# Side-chain swaps in a nanobody against a PemK-like protein

This site on a PemK-like protein from Gammaproteobacteria posed a mixed chemical problem. A binder had to cover a greasy N-terminal segment while also satisfying the glutamates and glutamines around it, which are costly to bury without hydrogen-bond partners. Every structure and binding effect described here was computed rather than measured.

Target sequence: MFIPLPRVTLLVATPRQGDKDLKHLFIILTEPVNGEIVTVNLSSYKTSFDDKSCVLDKGDHPFIKHKSYIVYHRSEILKATQLENITIRQLEQVADDVFRRIIQGLLQSKQTPNKVKKFYRDYINQ

Starting nanobody (VHH): QWQLVESGGGLVQAGGSLRLSCTASGFTFSKASMGWYRQTAGNEREWVAIISTKGNTLYADSVKGRFTISRDNAKNTVYLQMNSLKPEDTAVYYCAAFLQDPRDASIIKPYWGQGTPVTVSS

The two are predicted to dock like this:
């Protein structure tokens, strides 16, 4: 079952090619607008080149076991129905303070696609 | 303590219309996102339409353009206007409220009404 609301987190199936992190935490950032939502995911923080615009760690979410970062270059505008098809299950919501950090990073990171920034700015100005 | 009461289901011929209503109590309606789901025998319950507290809507591809979800916060009621009904719309329709789990406030999940049957004859 799928709940397309902000702060909702989803465990999403890894593509068949298999990253070391076989399952991904997706975070929904917007309500649906014309059936589309903005999502981000996170990855383990490993190098000084990893995007520092939002770094999370143990305690920020039950799924996060070690230092991680939001992968803003993979921020996506998705059809909510397509995300449902690849979602394994819903996890705990991110807390409001964590969510604000994620949103601030979305707008500040130079790696966030311009179309995603525009979508989010249009969404909050509605 | 929460209660969701659906109404407006029934038998209708293909091409016809129905309006479902769901009246809520036991929570602050204006602060809850609401939805309609449906279920056919032997299948999982599927979402049909969702409406946020701000009035943003999401529709399943199979109903888009035919169904309209709306809410009236003064009446604690969510509606589903179903037009151009098809036999494949035959299902039990459930109102949903997306509420925090009373055992764990970090979890949001749907809470269901009893359902209202809709039969669309060909």
């Amino acid at each position: 079952m799928f709940i397309p609301l902000p702060r909702v987190t989803l465990l999403v199936a890894t593509p068949r090619q298999g990253d070391k992190d076989l399952k991904h935490l997706f975070i929904i950032l917007t309500e649906p607008v014309n059936g589309e939502i903005v999502t981000v995911n996170l990855s383990s923080y490993k190098t000084s080149f990893d995007d520092k615009s939002c770094v999370l760690d143990k305690g920020d979410h039950p799924f996060i076991k070690h230092k991680s970062y939001i992968v803003y270059h993979r921020s996506e505008i998705l059809k909510a129905t397509q995300l449902e098809n690849i979602t394994i299950r819903q996890l705990e919501q991110v807390a409001d303070d964590v969510f604000r950090r994620i949103i601030q990073g979305l707008l500040q990171s130079k790696q966030t696609p311009n179309k995603v920034k525009k979508f989010y700015r249009d969404y909050i100005n509605q | 303590q929460w209660q969701l009461v659906e109404s407006g289901g029934g038998l209708v011929q293909a091409g016809g219309s129905l309006r479902l209503s769901c009246t809520a109590s036991g929570f602050t309606f204006s602060k809850a996102s609401m939805g309609w789901y449906r279920q056919t025998a032997g299948n999982e319950r599927e979402w049909v339409a969702i409406i946020s507290t701000k009035g943003n809507t999401l529709y399943a591809d199979s109903v888009k353009g035919r169904f309209t979800i709306s809410r009236d916060n003064a009446k604690n009621t969510v509606y589903l206007q179903m037009n151009s009904l098809k036999p494949e719309d035959t299902a039990v329709y459930y109102c949903a409220a997306f509420l925090q789990d009373p055992r764990d406030a970090s979890i949001i999940k749907p809470y269901w009404g009893q359902g209202t049957p809709v039969t669309v004859s060909s």

Numbering is sequential along each chain and follows no antibody scheme. Residues belong to the nanobody unless marked as the target's. Each trial was made from, and compared with, the baseline, meaning the best design so far.

## Trial 1: S33N + F98I + I108L

Computed binding went up with S33N + F98I + I108L, which became the baseline. In CDR1, N33 lay against target L5, as serine had. In CDR3, the smaller I98 kept target I3 but lost target L5. L108 retained the contact with target Q93 and the backbone hydrogen bond to target Q90, and also reached target I3. Elsewhere, framework D61 gained a salt bridge to target K79, and S52 stopped packing against target E31. The two aliphatic side chains may have fitted better around target I3, but no swap was tested alone.

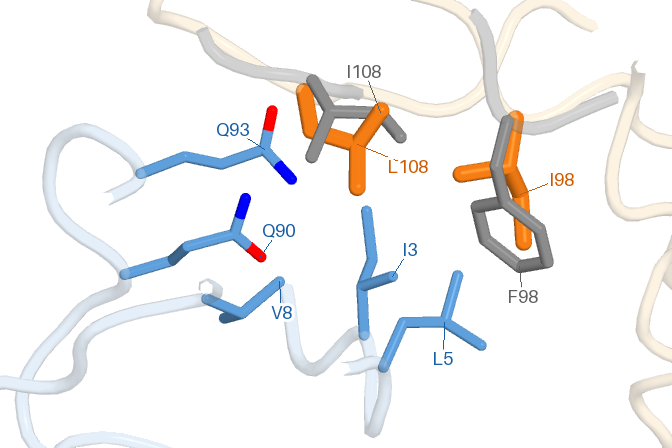
I108L and F98I near target I3, L5, Q90 and Q93, with old side chains gray, new ones orange and target residues blue. These views use one predicted model apiece and draw its polar contacts as dashes; the text follows the consensus of the predictions, so the two can differ.

## Trial 2: S52R + Q100S + I107A

S52R + Q100S + I107A was predicted to be very harmful. In the baseline, S52 of CDR2 hydrogen-bonded to target E31, while in CDR3, Q100 grazed target R7 and Q93 and I107 rested on target E92. The variant could not be placed reliably, so its contacts were unknown. Arginine complements glutamate in charge, but may have been too long for a serine's space.

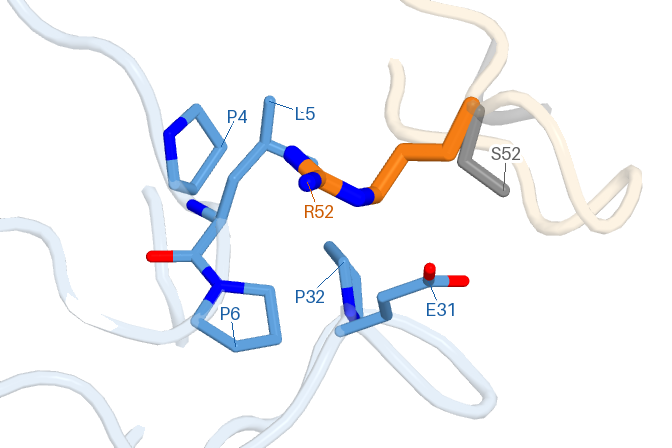
S52R laid onto the baseline pose, near target P4, E31 and P32.

## Trial 3: N33D + L58F + Q100Y

With N33D + L58F + Q100Y, computed binding fell sharply. L58 of CDR2 had nestled among target P4, P32, G35 and A80. No dependable complex emerged, but a rigid ring could have crowded that patch, and aspartate would have put a charge beside target L5.

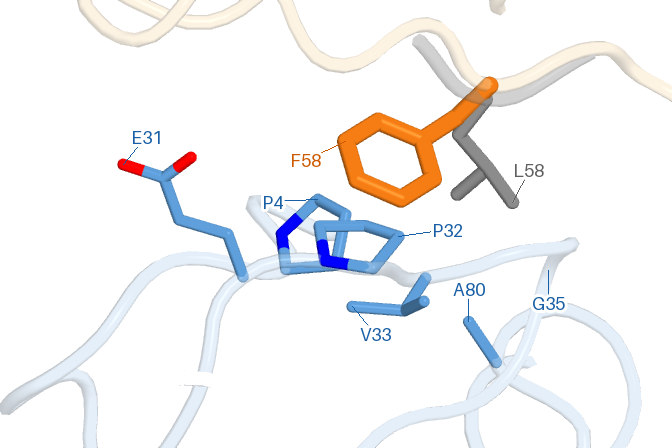
L58F overlaid on the baseline pose, among target P4, P32, G35 and A80.

## Trial 4: I50V + I98V + L108F

Computed binding went far down for I50V + I98V + L108F. I50 of CDR2 had covered target P4, while I98 and L108 shared target I3. The new arrangement was uncertain. Each valine removed a carbon, perhaps leaving gaps that a ring at 108 could not fill.

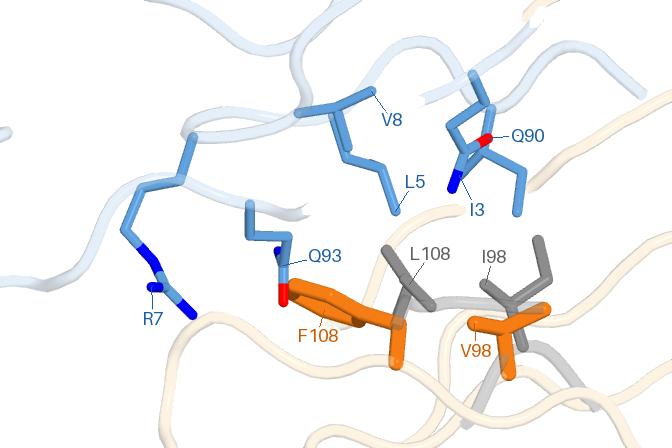
L108F and I98V on the baseline pose, beside target I3, L5, Q90 and Q93.

## Trial 5: I50V + K54H + I98V

I50V + K54H + I98V was also predicted to do great harm. K54 of CDR2 had leaned on target E31, and histidine offered less reach and little charge. Again there was no trustworthy pose. The recurring valines suggested that trimming the hydrophobic contacts was costly, without proving it.

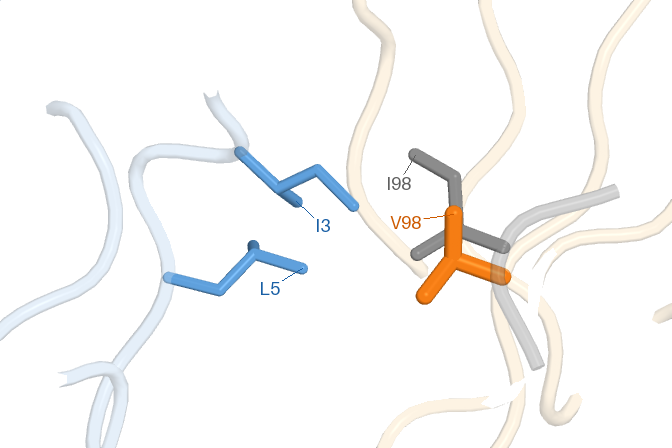
I98V beside target I3 and L5.

## Trial 6: I50Y + S106H + P110F

A steep drop in computed binding followed I50Y + S106H + P110F. In CDR3, S106 had touched target E92 and paired backbone to backbone with target Q93, and P110 had met target M1. All three replacements were bulky rings, so crowding was plausible, though no reliable structure showed it.

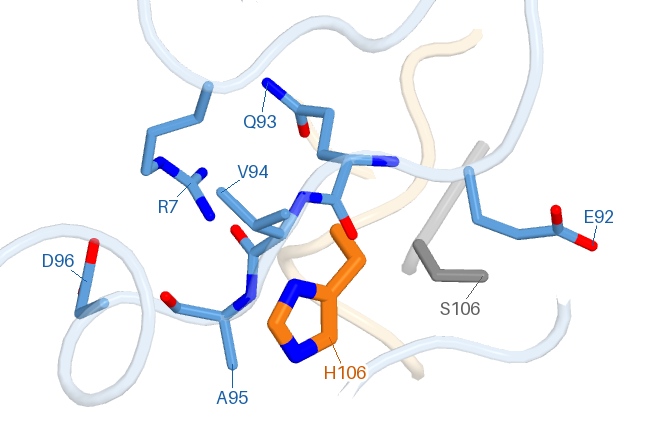
S106H superimposed on the baseline pose, near target E92, Q93 and D96.

## Trial 7: L58Y + S106N + L108T

The prediction for L58Y + S106N + L108T was strongly harmful. The swaps altered residues that had contacted target P32, E92 and I3, respectively, and the new contacts could not be assigned. A second aromatic at 58 fitted the crowding idea, but its effect could not be separated from the others.

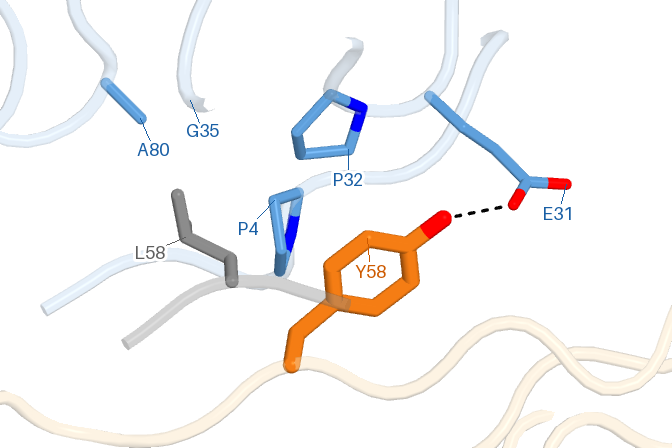
L58Y among target P4, P32, G35 and A80.

## Trial 8: S106A + L108I + P110R

S106A + L108I + P110R sent computed binding far down and left the pose unresolved. Isoleucine at 108 had been accommodated in the starting design, which directed suspicion toward the lost serine hydroxyl or the flexible, charged arginine beside target M1.

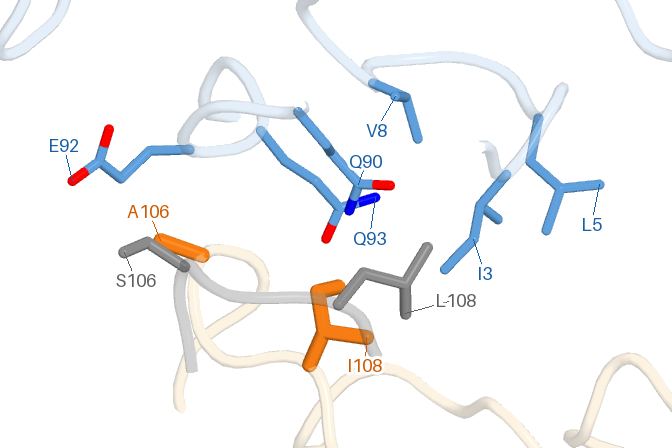
L108I and S106A on the baseline pose, near target I3, Q90, E92 and Q93.

## Trial 9: N56R + L108Y + P110E

N56R + L108Y + P110E came out as severely harmful in the prediction. N56 of CDR2 had touched and hydrogen-bonded to target E31. No convincing complex formed, possibly because arginine and tyrosine were oversized, or because glutamate suited the nonpolar side chain of target M1 poorly.

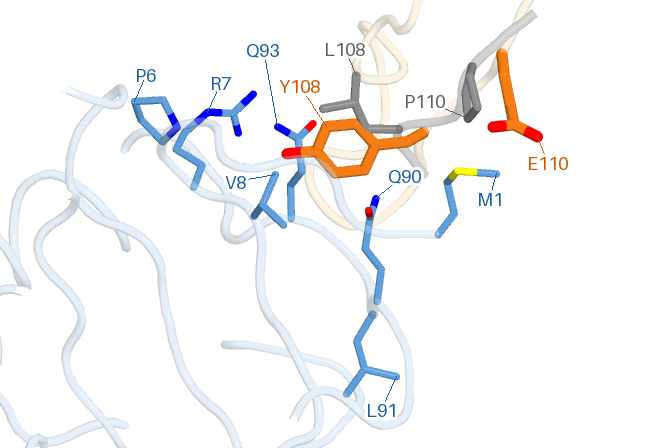
L108Y and P110E laid onto the baseline pose, near target M1, V8, Q90 and Q93.

## Trial 10: L58Q + I98L + L108E

Computed binding dropped heavily with L58Q + I98L + L108E. Two leucines that had covered target P4 and I3 became polar, and the branch point at 98 moved. A loss of hydrophobic packing seemed likely, although the model was too uncertain to confirm it.

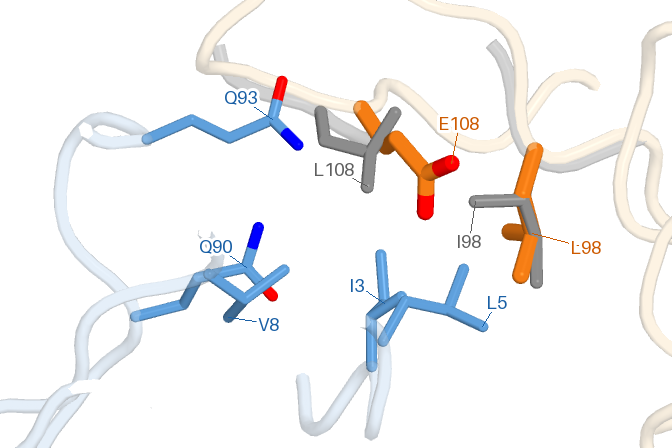
L108E and I98L overlaid on the baseline pose, beside target I3, L5 and Q93.

## Trial 11: N33S + Q100Y + P110K

For N33S + Q100Y + P110K, the predicted harm was large, and no clear binding mode remained. Serine merely restored the starting neighbor of target L5. Likelier causes were the ring near target R7 and Q93 or the loss of proline, which may have braced CDR3 as well as contacting target M1.

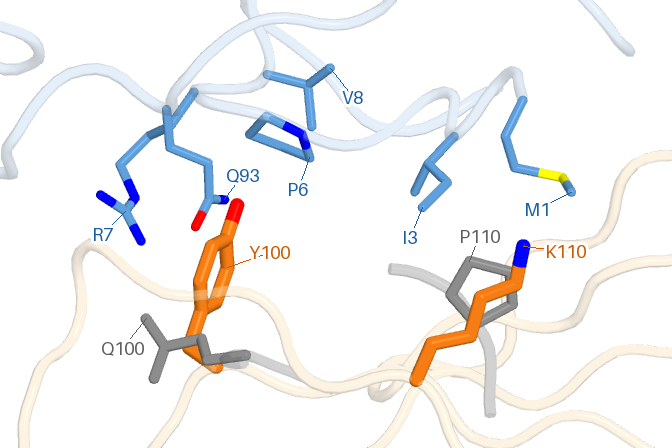
Q100Y and P110K on the baseline pose, near target M1, I3, R7 and Q93.

## Trial 12: N56V + Y59G + S106I

N56V + Y59G + S106I lowered computed binding greatly. Valine could not reproduce the side-chain hydrogen bonding of asparagine beside target E31. Y59 had only brushed target T81, but glycine might have loosened CDR2, and isoleucine might have disturbed the backbone pairing at 106. No reliable pose distinguished these possibilities.

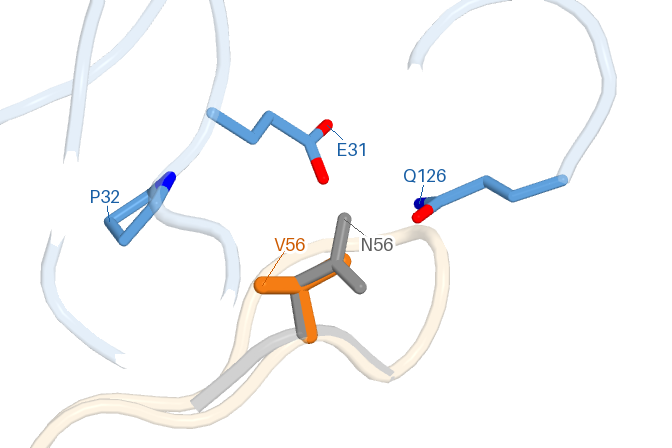
N56V superimposed on the baseline pose, near target E31, P32 and Q126.

## Trial 13: N33S + K54R + L108T

N33S + K54R + L108T was predicted to be helpful and became the baseline. S33 still met target L5. R54 stayed against target E31 and added hydrogen bonds to the backbone of target Y123, I124 and Q126, a task suited to arginine's several donors. T108 kept target I3 and the backbone bond to target Q90, and now hydrogen-bonded to target Q93, where leucine had only packed.

W47, S52 and I98 gained packing against target F2, E31 and L5, respectively. The D61 salt bridge disappeared, as did the packing of N56 on target E31 and S106 on target E92. The new hydrogen bonds plausibly outweighed these losses, though the credit belonged to the set.

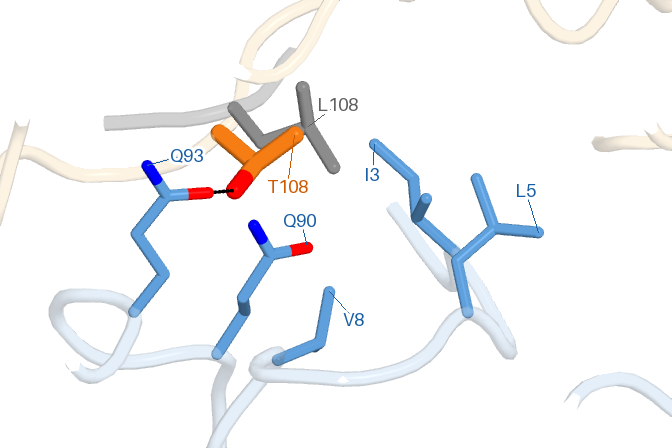
L108T beside target I3, Q90 and Q93.

## Trial 14: I50V + R54W + N56D

Against the new baseline, I50V + R54W + N56D drove computed binding far down. The variant had no dependable placement. Tryptophan probably gave up arginine's bonds to the target's C-terminus, and aspartate put a negative charge where N56 had hydrogen-bonded to target E31 and Q126.

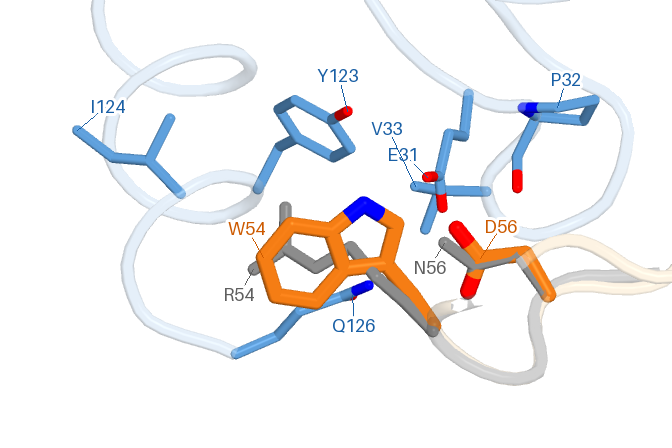
R54W and N56D on the baseline pose, near target E31, Y123, I124 and Q126.

## Trial 15: N56K + Q100F + I107M

N56K + Q100F + I107M was predicted to be highly harmful. In this baseline, Q100 hydrogen-bonded to target Q93 and the backbone of target P6, and through its own backbone to target R7. I107 lay against target Q90 and E92. The new contacts were undetermined, but phenylalanine lacked glutamine's polar amide, which may have contributed.

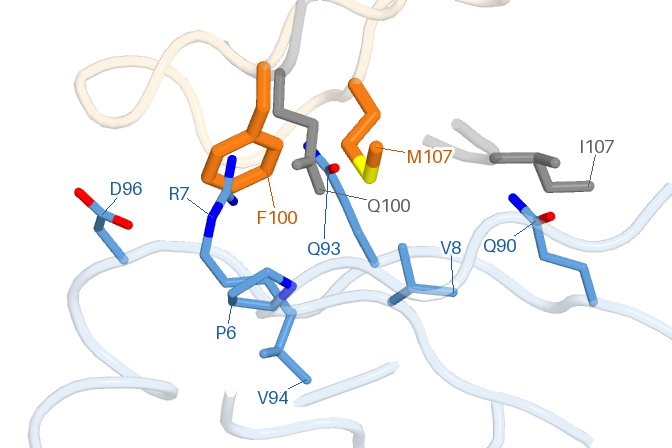
Q100F and I107M laid onto the baseline pose, near target P6, R7, Q90 and Q93.

## The best design: K54R + F98I + I108T

The design from trial 13 ranked highest, with computed binding far above the start and a moderately confident predicted interface. Position 33 had returned to serine, leaving three net swaps.

Final sequence: QWQLVESGGGLVQAGGSLRLSCTASGFTFSKASMGWYRQTAGNEREWVAIISTRGNTLYADSVKGRFTISRDNAKNTVYLQMNSLKPEDTAVYYCAAILQDPRDASITKPYWGQGTPVTVSS

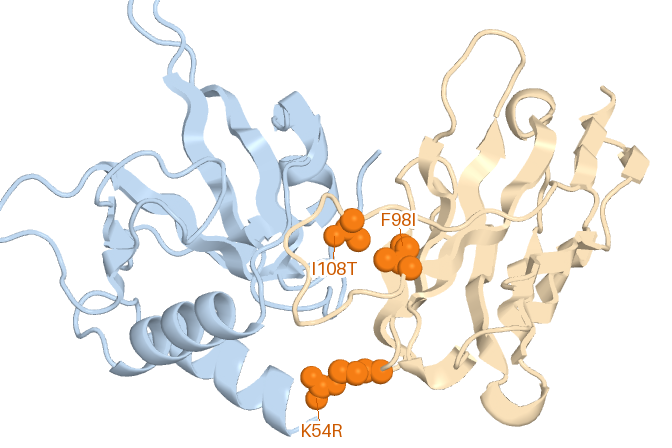
The whole final complex, with the target pale blue, the nanobody pale orange and the K54R, F98I and I108T side chains as orange spheres.

## What this target wants from a binder

The predictions favored a close-fitting nonpolar cover for the target's N-terminus: Y37, P110 and W112 on target M1, W47 on target F2, I98 on target I3 and L5, and I50 and L58 on target P4. Around it they favored hydrogen-bonding side chains, with compact S52 and N56 at target E31, a long R54 reaching the target's C-terminal backbone, and Q100 and T108 at target Q93. A small serine at 106 accompanied the backbone pairing with that same glutamine.

The predictions disfavored every combination that replaced I50, N56, L58, Q100, S106 or P110, or put a ring or a charge at 108. Because swaps always came in threes, these were cautions about combinations rather than verdicts on single residues.